The target was a nuclear transport factor 2 family protein from Actinomycetes.

Target sequence: MSCRAVVIFHVLPTIPEEVDTVVERILVDGPDAVVAGEIRQTARATRRPYRARFALHLTVENGLITRHHVYEDSLTVARAFDPN

Starting nanobody binder, numbered sequentially along the chain: EVQLVESGGGLVQPGGSLRLSCAASGFTISGRIMAWFRQAPGKEREGVSGILSGDGFTYYADSVKGRFTISSDNAKNTVYLQMNSLRPEDTAVYYCARINLIIYSSSGVYAYAYWGKGTLVTVSS

Predicted complex (target, then binder):
């Protein structure tokens, strides 16, 4: 499965989440992809909803994700998970 | 409620054309990854094409590249698959899907799909 295919078709049948991820851009260069957008999720530990911008770097080799790295608005995420 | 309703399937001769439509309701397709899958008798469901509306990103499986074109119309909240130069091996039920990325920094990246009910395409000589 190519990098483009993994971005679209790596579908898991059994993980329903109340998640609404908005995707603004998908950039592909060989085995690497960057997906940019906004995560709209609820922090499970605090039950706080948040919206955080992200960029996700994936590397795909032989149809498998061999790297993933999320660059995100860490202050917004940290505040959503802060119990205080 | 998220709903996806496919239409446009039917019987066509080899070399012919069909246009499939996927009307979405319960969400807007803008900023969402939309895709077409197909399942032929006795085979597993396979990805055919995908689009991120407004970004220019598209994907085509090698078996359909150059023959199929995915597009979207945000005003109608609808995704299309134009299928040209159809072959008997394109015979399948075609499913529309909305792909929702789920990002867990510690658990990796997953996708969850909302599925339509499918539309049958038969290519027969």
């Amino acid at each position: 499965m190519s990098c483009r295919a993994v971005v679209i078709f790596h579908v898991l049948p059994t993980i329903p989440e109340e998640v609404d991820t908005v995707v603004e851009r998908i950039l592909v260069d060989g085995p690497d992809a960057v997906v940019a957008g906004e995560i709209r999720q609820t922090a499970r530990a605090t039950r706080r909803p948040y919206r955080a911008r992200f960029a996700l770097h994936l590397t795909v080799e032989n149809g498998l994700i061999t790297r993933h790295h999320v660059y995100e608005d860490s202050l917004t995420v940290a505040r959503a998970f802060d119990p205080n | 409620e998220v709903q996806l309703v496919e239409s446009g399937g039917g019987l066509v001769q080899p070399g012919g054309s069909l246009r499939l439509s996927c009307a979405a309701s319960g969400f807007t397709i803008s900023g969402r990854i939309m895709a077409w899958f197909r399942q032929a008798p006795g085979k597993e469901r396979e990805g055919v094409s995908g689009i991120l509306s407004g970004d220019g990103f598209t994907y085509y499986a090698d078996s359909v590249k150059g023959r199929f074109t995915i597009s979207s119309d945000n005003a109608k909240n609808t995704v299309y698959l134009q299928m040209n130069s159809l072959r008997p091996e394109d015979t399948a039920v075609y499913y529309c899907a909305r792909i929702n990325l789920i990002i867990y920094s510690s658990s990796g990246v997953y996708a969850y799909a909302y599925w339509g009910k499918g539309t049958l395409v038969t290519v027969s000589s």

All structures were modeled, and every effect on binding was predicted from them rather than measured.

## Variant 1

The binder received p.Phe57His in CDR2 and p.Arg98Leu in CDR3. Phe57 had rested against target Arg4, Ile8 and Ile26, while Arg98 had formed a salt bridge with target Asp20. The pair was predicted to be severely damaging. No reliable binding arrangement emerged, so the cost of a more polar ring could not be separated from that of the lost charge.

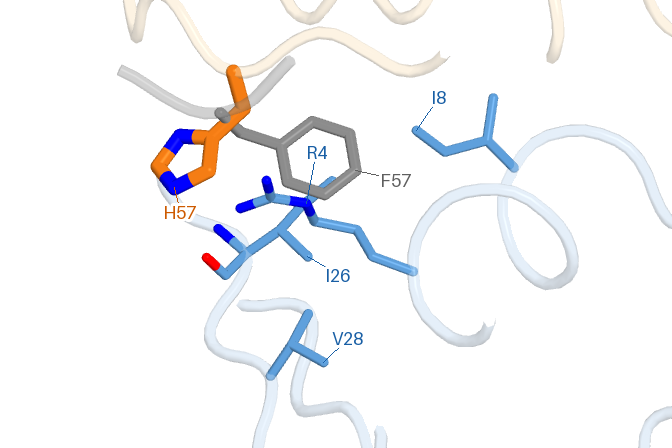
Binder change p.Phe57His, with the old side chain gray, the new one orange, and target Arg4, Ile8, Ile26 and Val28 blue. Each close-up shows one of several predicted models, with close polar atoms joined by dashes; the text counts only contacts that most of the models share.

## Variant 2

In CDR3, p.Leu101Phe enlarged a residue whose backbone hydrogen-bonded to target Thr21. It was predicted to be tolerated but was not retained. The bond persisted, as it required no particular side chain. The ring reached target Val23, while binder Asp55 lost its hydrogen bond to the backbone of target Ile26.

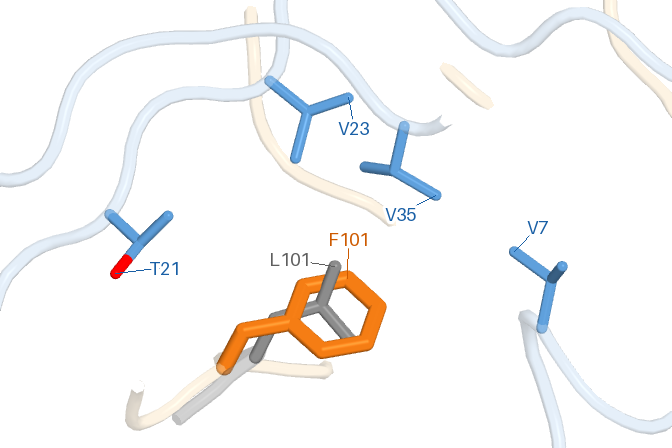
Binder change p.Leu101Phe beside target Val7, Thr21, Val23 and Val35.

## Variant 3

The change p.Tyr59Val replaced a CDR2 ring lying against the target's helical residues Arg4, Ala5, Ile8 and Phe9. Predicted to be advantageous, it entered the parent sequence. Valine kept the same partners, and binder Phe57 gained target Val28, although binder Asp55 again lost its hydrogen bond. A compact nonpolar group may have fitted this helix more easily.

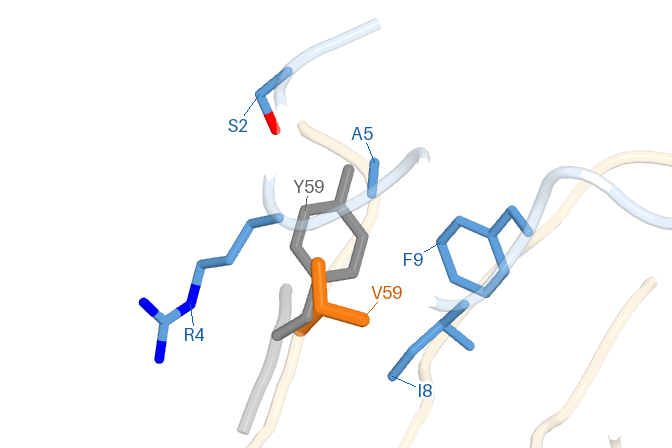
Binder change p.Tyr59Val with target Arg4, Ala5, Ile8 and Phe9.

## Variant 4

With p.Arg98Lys, the CDR3 partner of target Asp20 became a different basic residue. The prediction was essentially neutral, and the parent sequence stood. Lysine preserved the salt bridge, suggesting that either positive group sufficed.

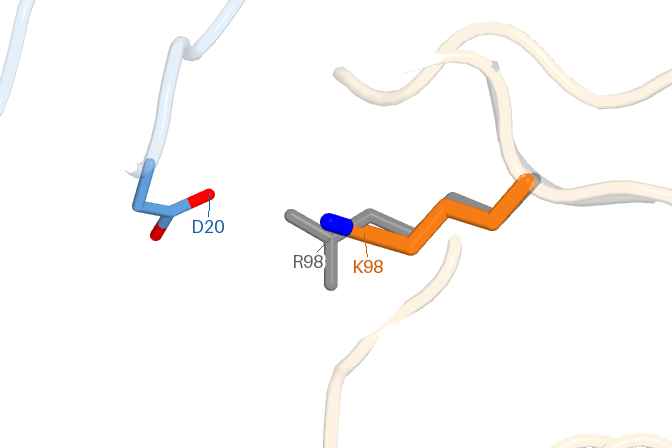
Binder change p.Arg98Lys near target Asp20.

## Variant 5

This variant combined p.Phe57Pro and p.Ala111Leu. Binder Phe57 had covered target Arg4, Ile8, Ile26 and Val28, and Ala111 in CDR3 had shared a backbone hydrogen bond with target Leu12. The combination was predicted to be damaging. The binder shifted, proline kept only target Ile26, and leucine touched target Phe9 without the backbone bond. Binder Ile33 and Leu52 also lost contacts, and either change could have disturbed the fit.

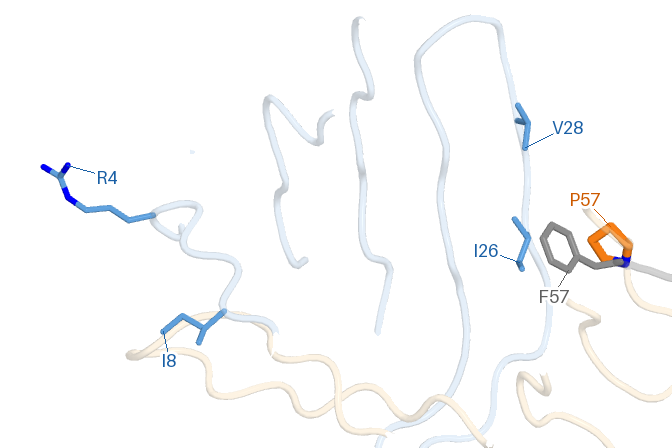
Binder change p.Phe57Pro with target Arg4, Ile8, Ile26 and Val28.

## Variant 6

Here p.Gly31Asp in CDR1 accompanied p.Phe57Tyr. Gly31 had paired its backbone with target Val23, and Phe57 had occupied the patch around target Ile8 and Ile26. The predicted effect was severely damaging, and the complex could not be modeled with confidence. The added charge or a hydroxyl in nonpolar surroundings may have been responsible.

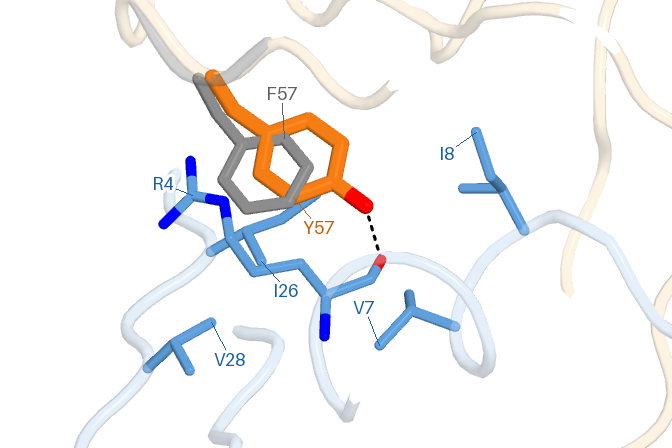
Binder change p.Phe57Tyr among target Arg4, Val7, Ile8, Ile26 and Val28.

## Variant 7

The changes p.Gly31Ser and p.Ile103Tyr altered the backbone partner of target Val23 and a CDR3 residue touching target strand residues Ile39, Phe54 and Val70. Together they were predicted to be advantageous, and both were kept. Serine preserved the backbone bond. Tyrosine maintained the nonpolar contacts and added a hydrogen bond to target Glu72, a plausible benefit that was not tested alone.

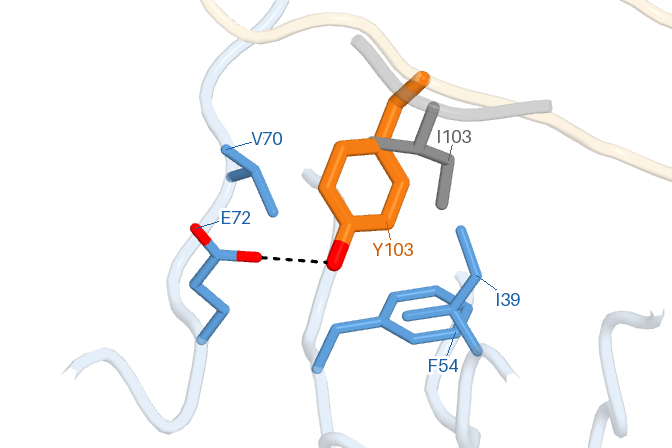
Binder change p.Ile103Tyr with target Ile39, Phe54, Val70 and Glu72.

## Variant 8

Next, p.Thr58Ile in CDR2 was paired with p.Val109Pro in CDR3. The Thr58 backbone had bonded to target Arg4, and Val109 had contacted target Leu56, Leu58 and His68. This variant was predicted to be advantageous and became the parent sequence. Those interactions survived, while binder Tyr103 reached target Leu56, binder Tyr104 reached target Ile39, and binder Ala111 gained a backbone bond with target His10. Proline may have favored a suitable loop shape, although isoleucine could also have contributed.

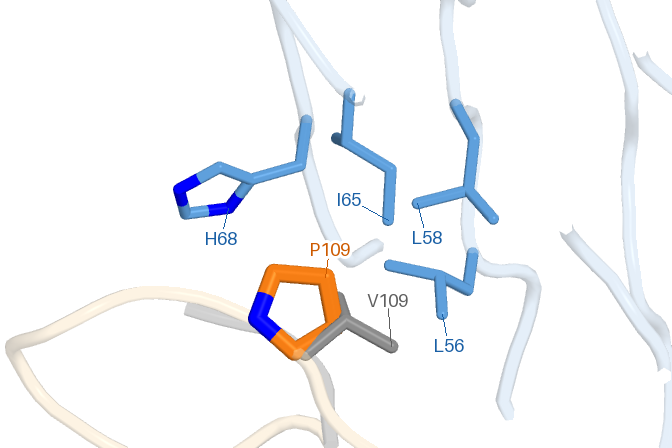
Binder change p.Val109Pro beside target Leu56, Leu58, Ile65 and His68.

## Variant 9

CDR3 received p.Pro109Leu and p.Tyr114Arg. Pro109 had sat against target Leu56, Leu58 and His68, while Tyr114 had touched target Pro16 and bonded to the backbone of target Glu17. The outcome was predicted to be damaging. Leucine lost target His68, arginine found no stable partner, and the backbone bond to target His10 disappeared, consistent with a less well seated loop.

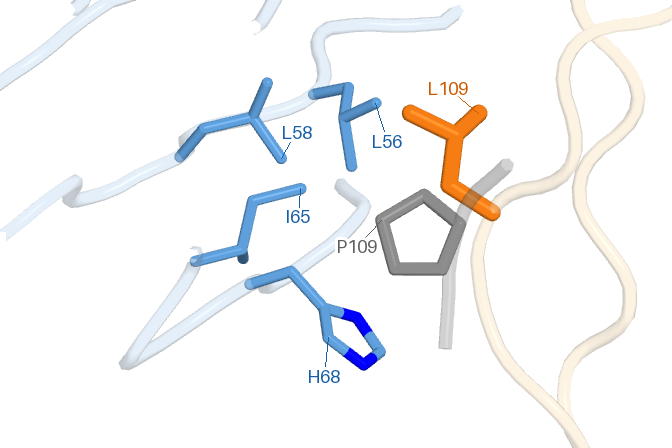
Binder change p.Pro109Leu beside target Leu56, Leu58, Ile65 and His68.

## Variant 10

The reversion p.Ser31Gly was combined with p.Leu52Asn in CDR2. Ser31 had bonded to the backbone of target Val23, and Leu52 had lain across target Val23, Arg25 and Ile26. A severely damaging effect was predicted. Glycine kept its bond, but asparagine engaged only target Val23, and binder Asp55 lost its salt bridge to target Arg25. Because earlier parent sequences carried glycine, lost nonpolar coverage at position 52 seemed the likelier cause.

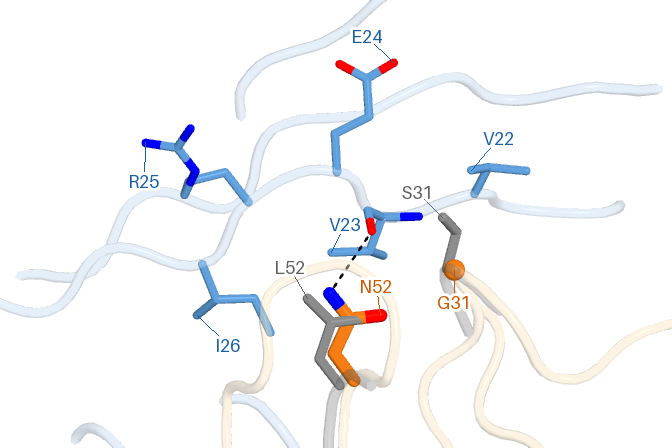
Binder changes p.Leu52Asn and p.Ser31Gly along target Val22 to Ile26.

## Variant 11

The changes p.Phe57Ser and p.Tyr104Leu replaced two binder rings. Phe57 had covered target Arg4, Ile8, Ile26 and Val28, while Tyr104 in CDR3 had bonded to target Glu17 and touched target Ile39. They were predicted to be severely damaging together. Serine offered only a hydrogen bond to target Arg4, and leucine merely grazed target Ile39 and Gln41. Reduced packing at either site could have explained the result.

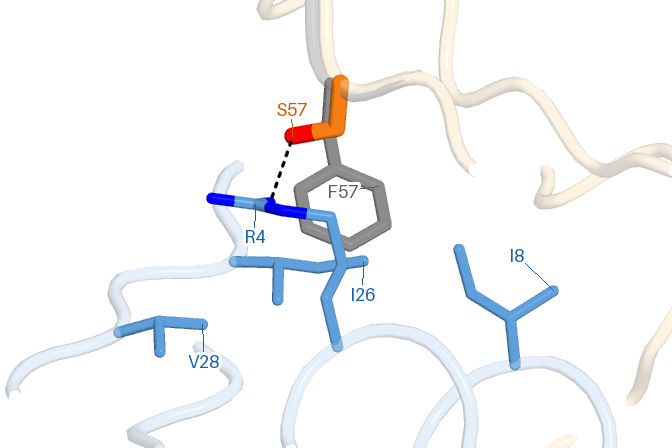
Binder change p.Phe57Ser with target Arg4, Ile8, Ile26 and Val28.

## Variant 12

In CDR3, p.Tyr112Val and p.Tyr114Trp replaced tyrosines that had each contacted target Pro16 and bonded to the backbone of target Glu17. The pair was predicted to be tolerated and was not carried forward. Both new residues still met target Pro16 without the hydrogen bonds, suggesting that those bonds were dispensable here.

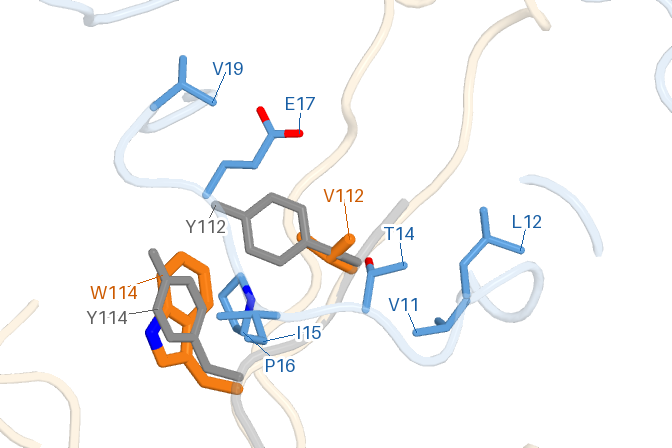
Binder changes p.Tyr112Val and p.Tyr114Trp near target Ile15, Pro16 and Glu17.

## Variant 13

This variant introduced p.Ile102Asp and p.Tyr103Ala into CDR3. Ile102 had touched target Val19, and Tyr103 had spanned target Ile39, Phe54, Leu56 and Val70 while bonding to target Glu72. The changes were predicted to be damaging. Aspartate made only marginal contact, and alanine retained only target Phe54. A charge and a very short side chain probably suited this largely nonpolar surface poorly.

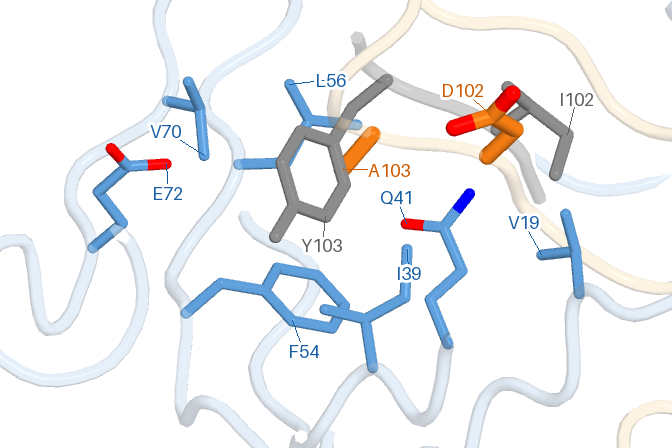
Binder changes p.Tyr103Ala and p.Ile102Asp with target Val19, Ile39, Phe54 and Glu72.

## Variant 14

The adjacent changes p.Ala111Gly and p.Tyr112Gln faced a target loop. Ala111 had touched target Val11 and paired with the backbone of target His10 and Leu12, while Tyr112 had engaged target Pro16 and Glu17. The pair was predicted to be advantageous and joined the parent sequence. Glycine kept the backbone bonds, and glutamine bonded to target Thr14 and the backbone of target Ile15. Greater backbone freedom, the new polar contacts or both may have helped.

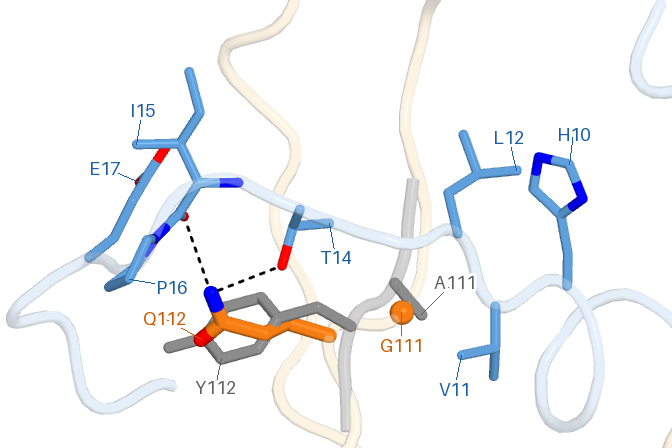
Binder changes p.Tyr112Gln and p.Ala111Gly near target His10, Leu12, Thr14 and Ile15.

## Variant 15

The single change p.Asn100Ser shortened a CDR3 residue that had hydrogen-bonded to target Val19 and Thr21. It was predicted to be damaging. Serine bonded only to the backbone of target Val19, and binder Arg98 lost its salt bridge. The longer amide appeared better able to bridge the two target residues.

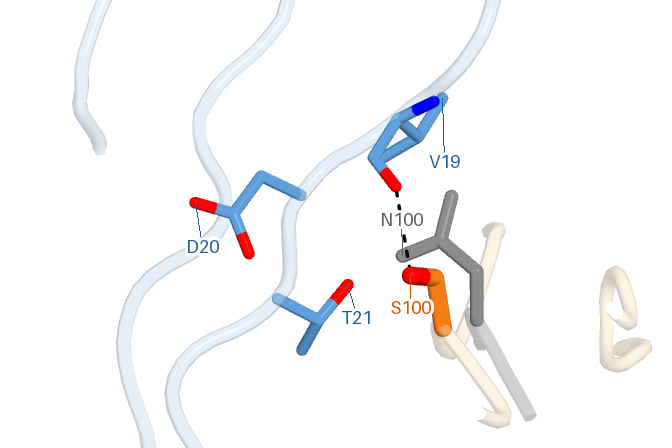
Binder change p.Asn100Ser with target Val19, Asp20 and Thr21.

## Variant 16

Here p.Arg98Lys returned alongside p.Tyr110Gly in CDR3. Arg98 had paired with target Asp20, and Tyr110 had leaned on target Leu12 and Thr14. The predicted effect was advantageous, so both were retained. Lysine kept the salt bridge and glycine made little contact, but binder Ile102 gained target Leu12 and Val19, and binder Tyr104 bonded to target Gln41. Since lysine alone had been neutral in an earlier parent sequence, removing the ring may have let the loop settle better.

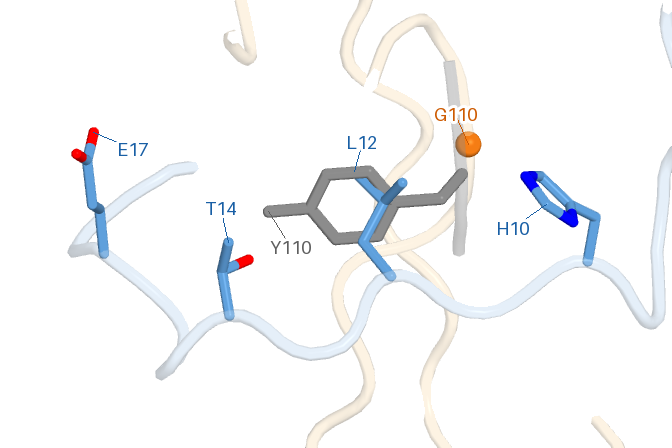
Binder change p.Tyr110Gly near target His10, Leu12, Thr14 and Glu17.

## Variant 17

CDR2 received p.Leu52Gln and p.Asp55His. Leu52 had contacted target Val23 and Ile26, whereas Asp55 had only brushed target Glu24 and Arg25. The pair was predicted to be severely damaging and gave no dependable model of the complex. A polar residue at position 52 was again a possible cause, as was losing the negative charge near target Arg25.

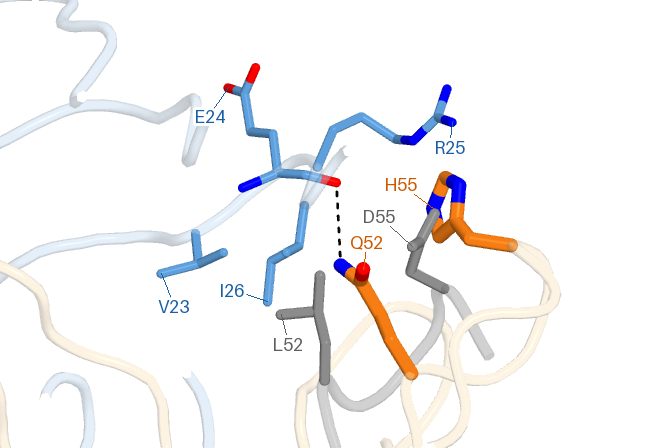
Binder changes p.Leu52Gln and p.Asp55His along target Val23 to Ile26.

## Variant 18

The change p.Gly50Lys added a long, charged side chain where CDR2 had scarcely reached target Ile8 and Phe9. It was predicted to be severely damaging. Lysine contacted both and bonded to the backbone of target Ile8, yet binder Ile33 lost target Ile26 and binder framework residue Phe37 lost target Phe9. Crowding or burial of the charge probably outweighed the added contacts.

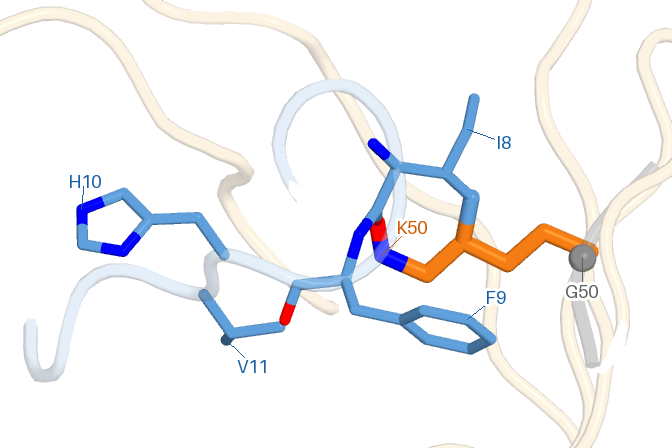
Binder change p.Gly50Lys beside target Ile8, Phe9, His10 and Val11.

## Resulting design and target preferences

Variant 16 was the best overall and was predicted to be far better than the starting binder. It carried p.Gly31Ser, p.Thr58Ile, p.Tyr59Val, p.Arg98Lys, p.Ile103Tyr, p.Val109Pro, p.Tyr110Gly, p.Ala111Gly and p.Tyr112Gln.

Final sequence: EVQLVESGGGLVQPGGSLRLSCAASGFTISSRIMAWFRQAPGKEREGVSGILSGDGFIVYADSVKGRFTISSDNAKNTVYLQMNSLRPEDTAVYYCAKINLIYYSSSGPGGQAYWGKGTLVTVSS

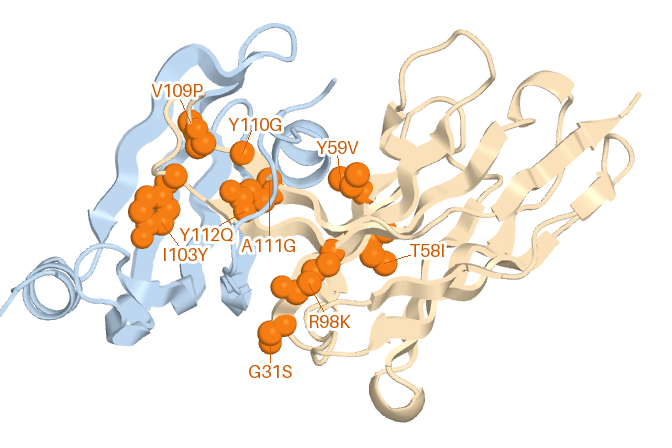
The final complex, with the target pale blue, the binder pale orange and side chains differing from the start as orange spheres.

The predictions favored nonpolar coverage of the target's helix and neighboring strand by binder Ile33, Phe37, Leu52, Phe57 and a compact Val59. In CDR3, they favored a positive residue at 98 facing target Asp20, a bridging asparagine at 100, a nonpolar residue at 102, and tyrosines at 103 and 104 combining packing with hydrogen bonds. The preferred loop continued with proline at 109, glycines at 110 and 111 and glutamine at 112, although these arose in paired changes. Binder positions 31, 58, 101 and 111 bonded through their backbones and accepted some side-chain variation.

The predictions argued most directly against a long, charged residue at binder position 50 and against shortening Asn100 to serine. With less certainty, because the changes came in pairs, they also disfavored polar residues at 52, replacement of Phe57, leucine at 109 or 111, arginine at 114, and loss of the large side chains at 102 to 104.